Designing a nanobody against a Bacillus subtilis EIIB protein

The target is the oligo-beta-mannoside-specific EIIB component of the Bacillus subtilis phosphotransferase system, which couples sugar uptake to phosphorylation.

Target sequence: MKKILLACSSGMSTSLLVTKMKEYAQSIGEEAEIWAVGQDKAKEDMRKADAVLIGPQMSFLKSELQKEADQYNIQVEVIDMMAYGMADGKKAYEQALSLMVNQ

Starting nanobody: ELQLVESGGGLVQAGGSLTVSCAASGRTSGILFMAWSRQAPGKERELVAGIDNRGNIKYADTVKGRFTISRDNAKNTLYLQMNSLKPEDTAMYYCAAFVNIRPSIKEYERYWGQGTQVTVSG

Modelled complex:
């Protein structure tokens, strides 16, 4: 089971993107746990994840979050802006998988 | 408020070419990127191509090498030139814009056009 954390500011765009990512994973027969938390819980929750995607509004935190994630051998990346803005669940899911290739 | 109107759709033979356009009007400030998405009957809407306000371009793997996105900033018009068309490209093509409507707090909104039908026969 793949575990993907979205560290994003709250809002409809984040909730929709998580939903679209889950729908995509299901459509290709993959089991995935996908959830979103705000800035204050990101460091705590990342230990549960295989990859971390950061919302564009929180991109300034990438270095700080990656430093924490290194403890768990997890890669952190900012969600592609077009994937975020268009709620492209496939693109966002594939981005998360690409972070897992080096694990 | 921002309005998006697509045009240029139609019927074309497999292997042919077609260009669709999207005219943006109203309040066009704050656009972070514009994009084309498409929806075939019975399928989810999928991102085809996008171009941001710095000119960075992205394509779906299924259209790379065949489609070209471009933008005319003077006319506020987005284009999608589609070459080597295949029956699986048949879809309603929608223009979208992603806009920062309150820059100080990074509040975003997504706008869609009404779509233009592209049908590829053969």
């Amino acid at each position: 089971m793949k575990k993907i954390l979205l560290a994003c500011s709250s809002g409809m765009s984040t909730s929709l993107l998580v939903t679209k990512m889950k729908e995509y994973a299901q459509s290709i027969g993959e089991e995935a746990e996908i959830w979103a938390v705000g800035q204050d819980k990101a460091k705590e929750d990342m230990r549960k994840a295989d990859a971390v995607l950061i919302g564009p509004q929180m991109s300034f935190l990438k270095s700080e979050l990656q430093k924490e994630a290194d403890q768990y051998n997890i890669q952190v990346e900012v969600i592609d802006m077009m994937a975020y803005g268009m709620a492209d669940g496939k693109k966002a899911y594939e981005q998360a998988l690409s972070l897992m290739v080096n694990q | 408020e921002l309005q998006l109107v697509e045009s240029g759709g139609g019927l074309v033979q497999a292997g042919g070419s077609l260009t669709v356009s999207c005219a943006a009007s109203g309040r066009t400030s704050g656009i972070l990127f514009m994009a084309w998405s498409r929806q075939a009957p019975g399928k989810e809407r999928e991102l085809v191509a996008g171009i941001d306000n710095r000119g960075n371009i992205k394509y779906a793997d299924t259209v790379k090498g065949r489609f070209t996105i471009s933008r005319d900033n003077a006319k506020n018009t987005l284009y999608l030139q589609m070459n080597s068309l295949k029956p699986e490209d048949t879809a309603m093509y929608y223009c979208a814009a992603f806009v920062n409507i309150r820059p100080s707090i990074k509040e975003y909104e997504r706008y869609w056009g009404q779509g233009t039908q592209v049908t590829v026969s053969g």

The site centres on a largely hydrophobic helical patch formed by target M81, M82, Y84, G85 and M86. The binder, numbered sequentially rather than by antibody convention, initially covers it with F33 from CDR1, A96, F98 and R110 from CDR3, and framework W112. Binder K106 and Y108 lie against target Q57, while binder E44 and K58 form salt bridges with target K20 and D80, respectively.

All structures and outcomes here are computed rather than measured, and real binding may differ. Each candidate is made from, and compared with, the best design so far, called the incumbent.

Problem 1. The first candidate combines L32->A in CDR1 with F98->I, E107->L and R110->M in CDR3. L32 and E107 have no steady contacts, F98 covers target M81, Y84 and G85, and R110 touches target M86 and hydrogen-bonds to the G85 backbone. How does it fare?

Solution. Predicted affinity is about the same, so the starting design stays. In a shifted pose, I98 retains target M81 and Y84, L107 reaches target F60, and A32 and M110 only graze the surface. Binder R45, L47 and D52 gain contacts, but the E44 salt bridge, the R110 hydrogen bond and the Y108 contact with target Q57 disappear. Gains and losses may cancel.

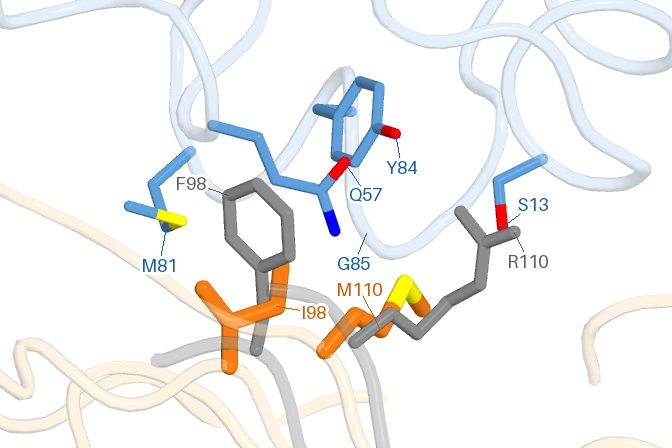
F98->I and R110->M near target S13, Q57, M81, Y84 and G85, with the old binder laid onto the new pose, old side chains gray, new ones orange and target residues blue. Only one of the repeated predictions is pictured each time, with dashes for its possible hydrogen bonds; the discussion ignores those that don't recur across predictions.

Problem 2. What does F98->I do alone, replacing the ring that rests on target M81, Y84 and G85?

Solution. It is predicted to impair binding, and no reliable pose emerges. Isoleucine is tolerated in the previous candidate, so its fit probably depends on the accompanying changes.

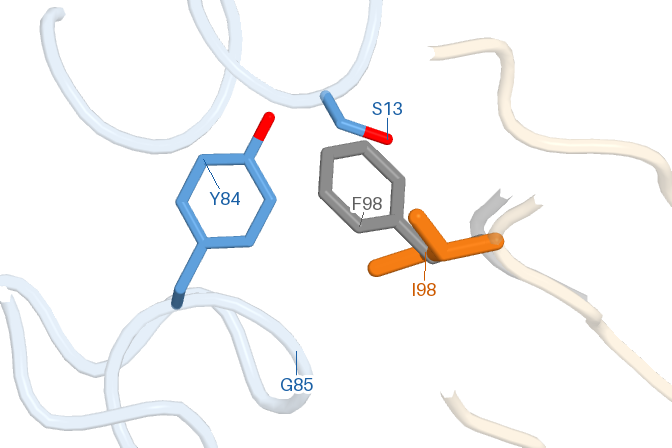
F98->I near target S13, Y84 and G85, with the old binder overlaid on the new pose.

Problem 3. Binder A35, in CDR1, just brushes target M86. What follows from A35->R?

Solution. The modelled interface is about as good as before, and the change is not kept. R35 hydrogen-bonds to the target G85 backbone, and the pose moves, bringing binder E44, L47 and D52 against target M12, A87 and M82. Losing the E44 salt bridge and some F98 and Y108 packing plausibly offsets this.

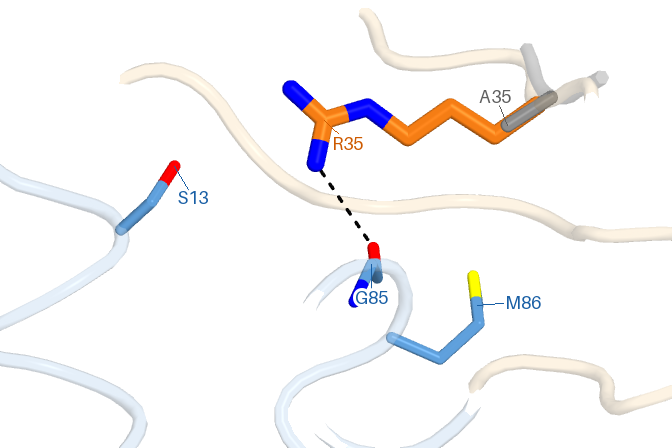
A35->R near target S13, G85 and M86, with the old binder overlaid on the new pose.

Problem 4. Binder F33 sits among target M81, M82, G85 and M86. How does F33->H compare?

Solution. The modelled interface deteriorates, leaving the binder's placement uncertain. Histidine is smaller and more polar, and probably a poorer partner for methionines.

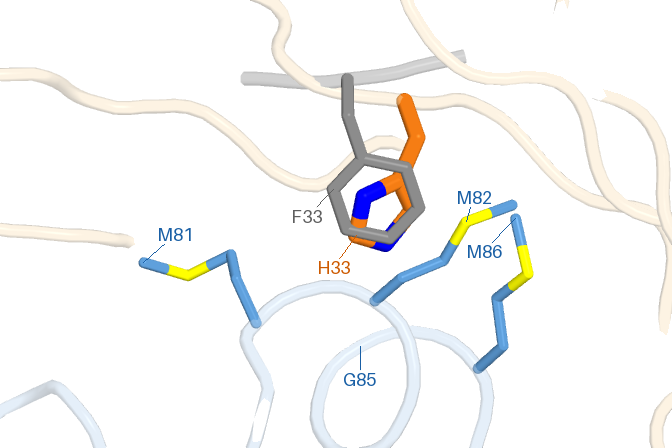
F33->H beside target M81, M82, G85 and M86.

Problem 5. F33->L puts an aliphatic side chain on the same methionine-rich patch. What is the effect?

Solution. Predicted affinity decreases, with no dependable pose. Hydrophobicity alone seems insufficient, and a flat ring may fit better over target G85, which has no side chain.

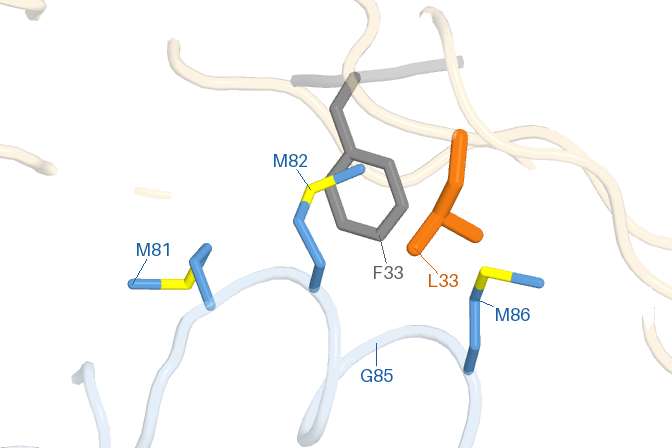
F33->L beside target M81, M82, G85 and M86.

Problem 6. Binder G50, in CDR2, makes marginal contact with target M82. What happens with G50->W?

Solution. This candidate is expected to be a weaker binder and cannot be placed confidently. There may be no room for an indole where glycine sits.

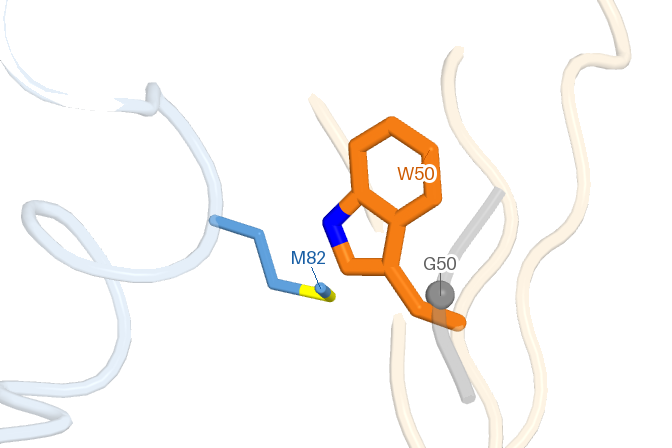
G50->W beside target M82.

Problem 7. Consider L32->A, A35->V, K106->N and R110->M together. L32 has no steady partner, A35 brushes target M86, K106 lies against target Q57, and R110 engages target G85 and M86. What results?

Solution. The combination is predicted to impair binding, and its pose is unresolved. Removing the R110 hydrogen bond could contribute, but the first candidate tolerates that loss, and no single change can be blamed.

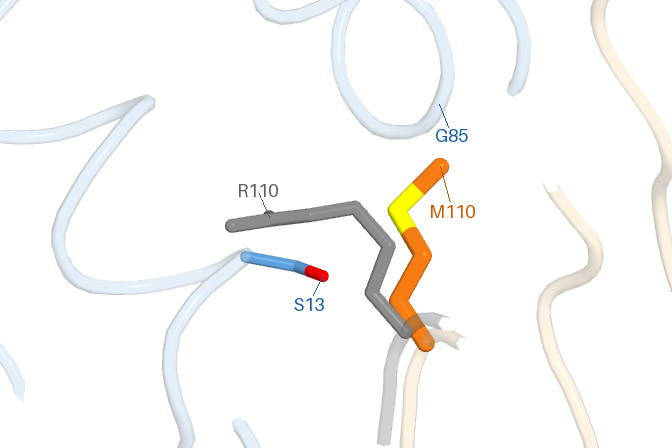
R110->M near target S13 and G85, with the old binder overlaid on the new pose.

Problem 8. The incumbent still has F98 over target M81, Y84 and G85. What does F98->T do?

Solution. Predicted affinity decreases, and no trustworthy pose is found. Small, polar threonine probably covers this hydrophobic surface poorly.

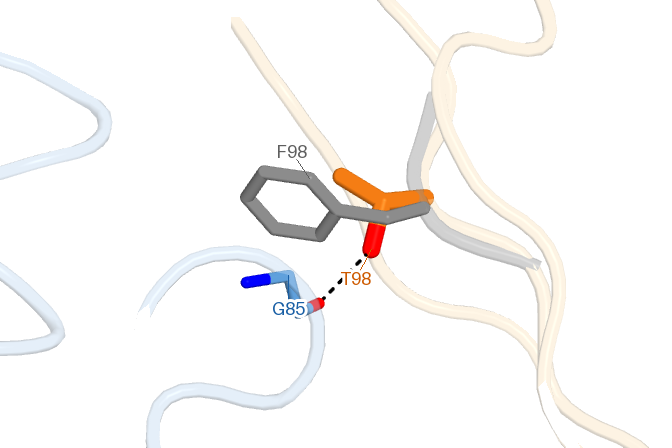
F98->T near target G85, with the old binder overlaid on the new pose.

Problem 9. F33->W enlarges the aromatic group facing target M81, M82, G85 and M86. How does the interface respond?

Solution. The modelled interface deteriorates and the pose becomes uncertain. Together with histidine and leucine, this suggests that the patch selects for phenylalanine's size and shape as well as its nonpolar character.

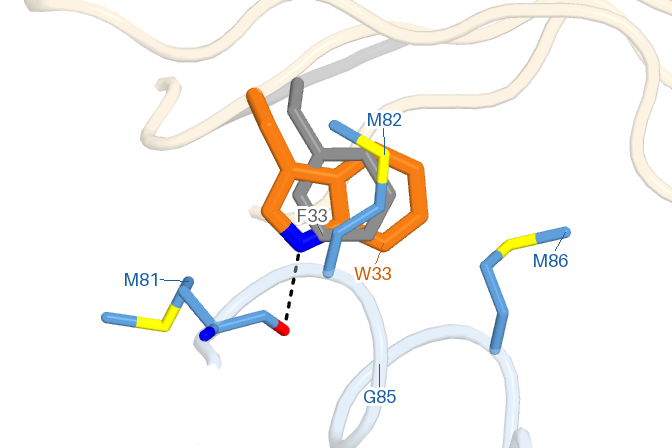
F33->W beside target M81, M82, G85 and M86.

Problem 10. This candidate joins L32->A, A35->V, F98->I and E107->L. Of the old residues, F98 covers target M81, Y84 and G85, A35 grazes target M86, and the others lack steady contacts. How does it compare?

Solution. The modelled interface improves slightly, making this the incumbent. The pose shifts, with I98 on target M81 and Y84, L107 on target F60, and only light contacts from A32 and V35. Binder D52 gains target M82, and binder K58 gains target M86 and D88. The E44 salt bridge goes, as do the links from Y108 to target Q57 and from R110 to the target G85 backbone. New hydrophobic packing may outweigh these losses, though the credit belongs to the set.

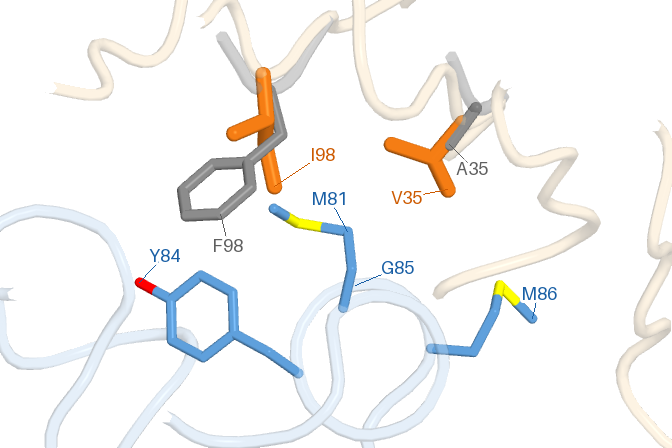
F98->I and A35->V near target M81, Y84, G85 and M86, with the old binder overlaid on the new pose.

Problem 11. Binder K106 now hydrogen-bonds through its backbone to target S59. What comes of K106->N?

Solution. Predicted affinity increases, and the change is carried forward. N106 makes the same backbone bond, so the contacts do not explain the gain. Asparagine may suit the loop's conformation in this pose.

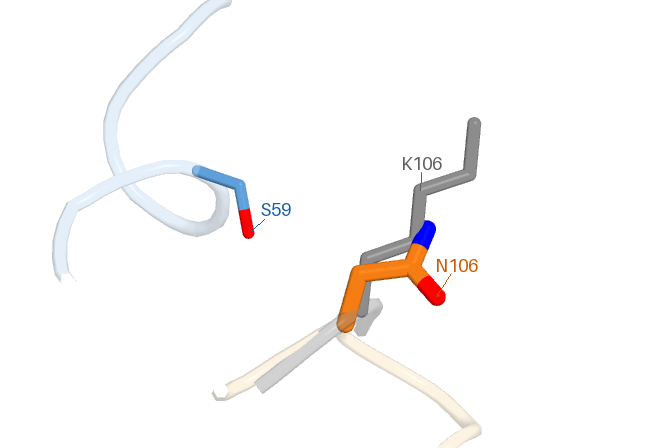
K106->N beside target S59.

Problem 12. Binder G50 now lies just within reach of target M82 and M86. What does G50->Y do?

Solution. The candidate is expected to be a much weaker binder, with no reliable pose. Like tryptophan, tyrosine probably crowds a tight space, although the binder's backbone could also need glycine here.

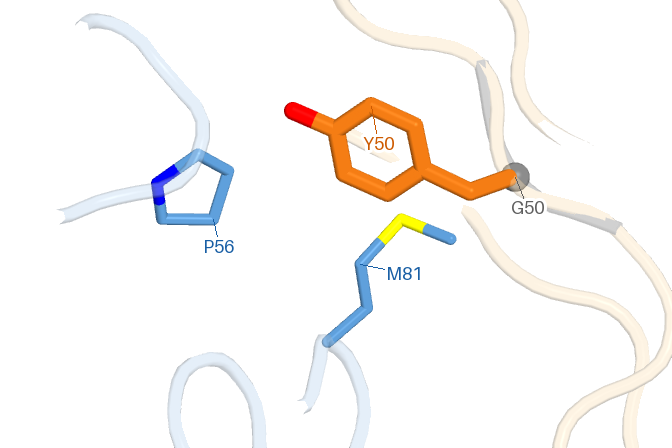
G50->Y with target P56 and M81, the old binder overlaid on the new pose.

Problem 13. Binder V99, in CDR3, has no persistent contact with the target. What is the effect of V99->A?

Solution. It is predicted to improve binding slightly and joins the incumbent. A99 makes no steady contact either, so any benefit is presumably indirect, perhaps through the shape of the loop.

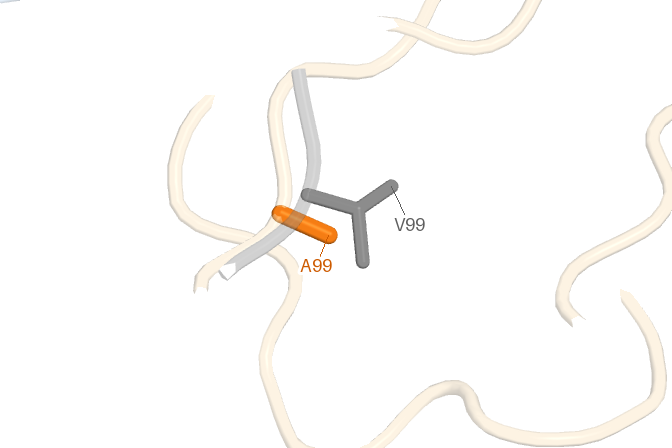
V99->A, with no target residue close enough to be drawn.

Problem 14. Binder I98 rests on target M81 and Y84. How does I98->V, which removes one carbon, fare?

Solution. Predicted affinity decreases sharply, and the binder has no convincing placement. Valine may be too short to span the methionine and tyrosine, consistent with the result for similarly sized threonine.

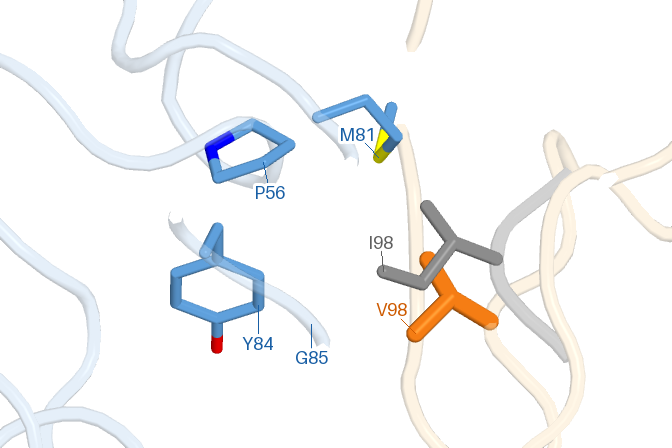
I98->V beside target P56, M81, Y84 and G85.

Problem 15. N56->M and K58->R in CDR2 accompany N106->T and L107->F in CDR3. N56 grazes target M82, while K58 lies along target M82 and M86 and forms a salt bridge with D88. N106 bonds to target S59, and L107 meets target F60. What happens?

Solution. The modelled interface deteriorates severely, leaving no dependable pose. Arginine could disturb the fit around the salt bridge, or phenylalanine could crowd target F60, but these simultaneous changes cannot be separated.

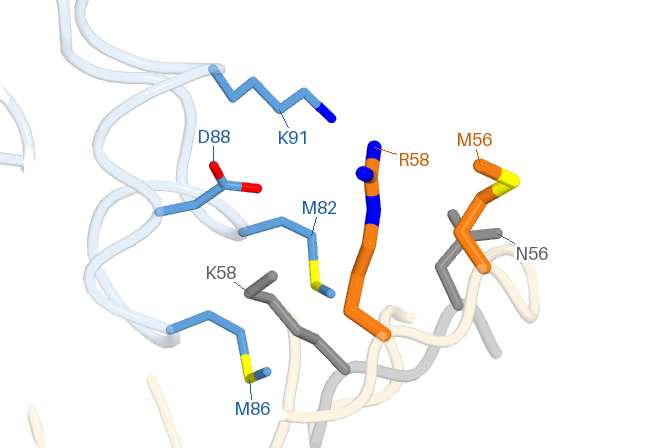
K58->R and N56->M beside target M82, M86, D88 and K91.

Problem 16. I98->L moves the branch point of the side chain touching target M81 and Y84. What follows?

Solution. Predicted affinity is essentially unchanged, and I98 stays. Leucine keeps both partners and adds target P56. Binder R110 gains packing and a hydrogen bond with target Y84, while binder D52 loses target M82. In this pose, sufficient nonpolar bulk seems to matter more than branching.

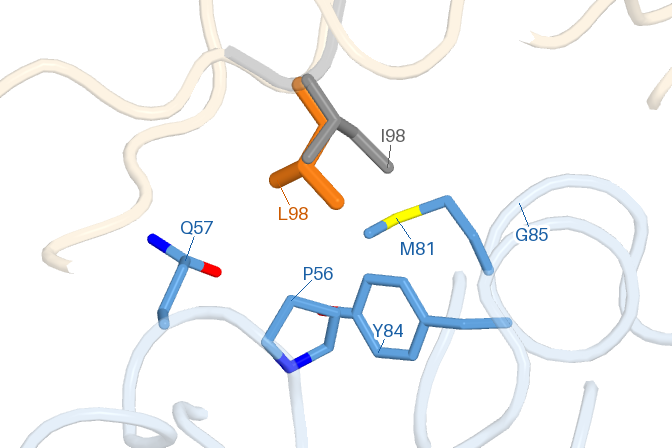
I98->L beside target P56, Q57, M81, Y84 and G85.

Problem 17. Binder Y108, in CDR3, now sits against target P56 and M81. What does Y108->Q do?

Solution. It is predicted to impair binding greatly, and the pose is no longer well defined. Flexible, polar glutamine probably cannot replace the broad ring face that tyrosine offers to proline and methionine.

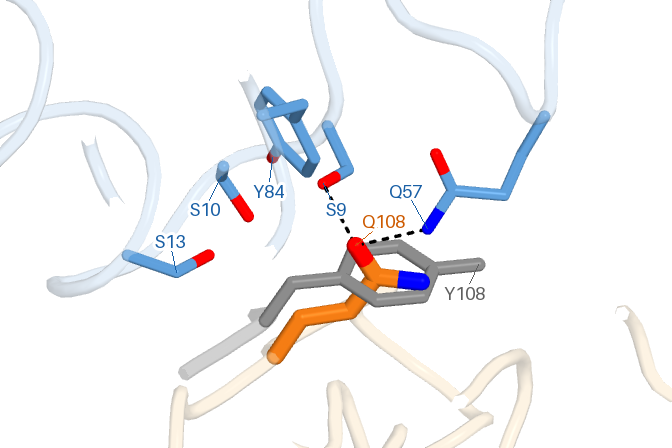
Y108->Q with target S9, S10, S13, Q57 and Y84, the old binder overlaid on the new pose.

Problem 18. Take V35->A, I101->V, N106->G and R110->W together. V35 brushes target G85 and M86, I101 in CDR3 has no steady contact, and N106 and R110 hydrogen-bond to target S59 and S13, respectively. How does the candidate compare?

Solution. It is expected to bind about equally well, so the incumbent stands. G106 keeps the backbone bond, and W110 bonds to target S13 while packing against S13, Y84 and G85. A35 grazes target M86, and V101 still lacks a partner. Binder F33 gains target M86, but L107 loses target F60, which may cancel the gains.

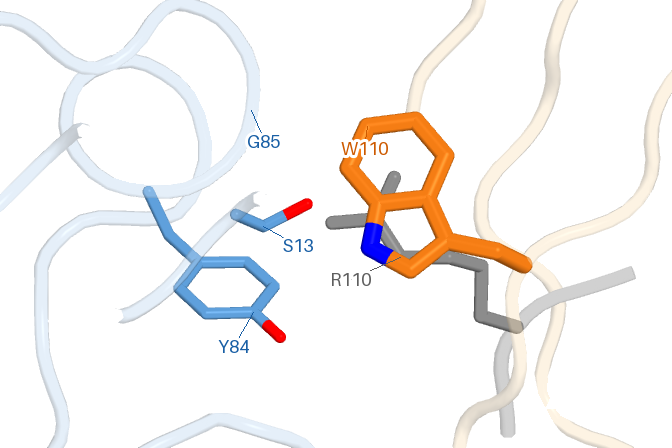
R110->W beside target S13, Y84 and G85.

Problem 19. What does V35->A do by itself, trimming the side chain that lightly touches target G85 and M86?

Solution. Predicted affinity increases slightly, and the change is kept. A35 only brushes target M86, but binder A32 now settles against target M81, and F33 against target M86. The smaller residue may let CDR1 sit closer, suggesting that valine was not the useful part of the set that introduced it.

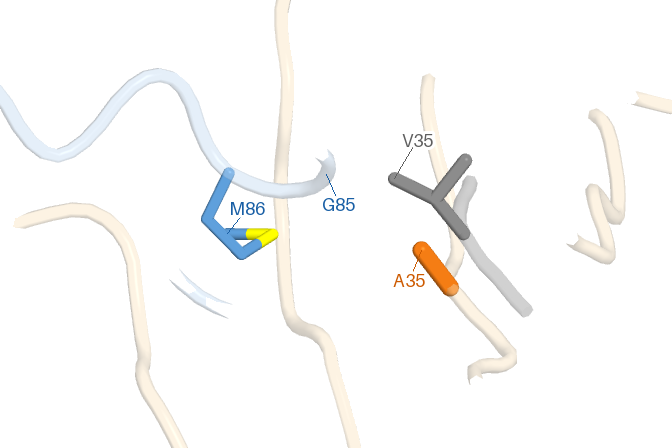
V35->A beside target G85 and M86.

This last candidate is the best overall, differing from the start by L32->A, F98->I, V99->A, K106->N and E107->L. It is expected to be a far stronger binder than the starting design, although confidence in its modelled interface is only moderate.

Final sequence: ELQLVESGGGLVQAGGSLTVSCAASGRTSGIAFMAWSRQAPGKERELVAGIDNRGNIKYADTVKGRFTISRDNAKNTLYLQMNSLKPEDTAMYYCAAIANIRPSINLYERYWGQGTQVTVSG

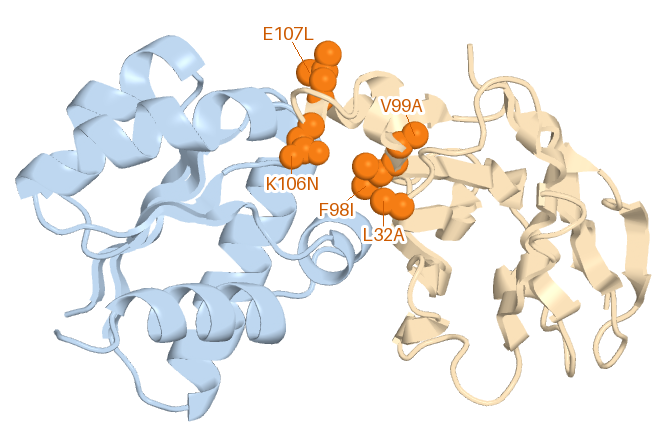
The whole final complex, with the target pale blue, the binder pale orange and side chains that differ from the start shown as orange spheres.

The predictions favor closely fitted hydrophobic coverage of the target's M81 to M86 patch. On the binder, this means phenylalanine at 33, isoleucine or leucine at 98 in the final pose, and tyrosine at 108 against target P56 and M81. Around that core, the favored design has binder I105 and L107 on target F60, K58 lying across target M82 and M86 to pair with D88, and E109 hydrogen-bonded to target Q57, though none of these is tested alone. Asparagine is preferred to lysine at binder position 106, whose backbone bonds to target S59, and alanine is slightly preferred to valine at 35 and 99.

The predictions disfavor large aromatics in place of binder G50, short side chains at 98, glutamine at 108, and histidine, leucine or tryptophan at 33. They also show little benefit from new contacts that come at the cost of existing ones.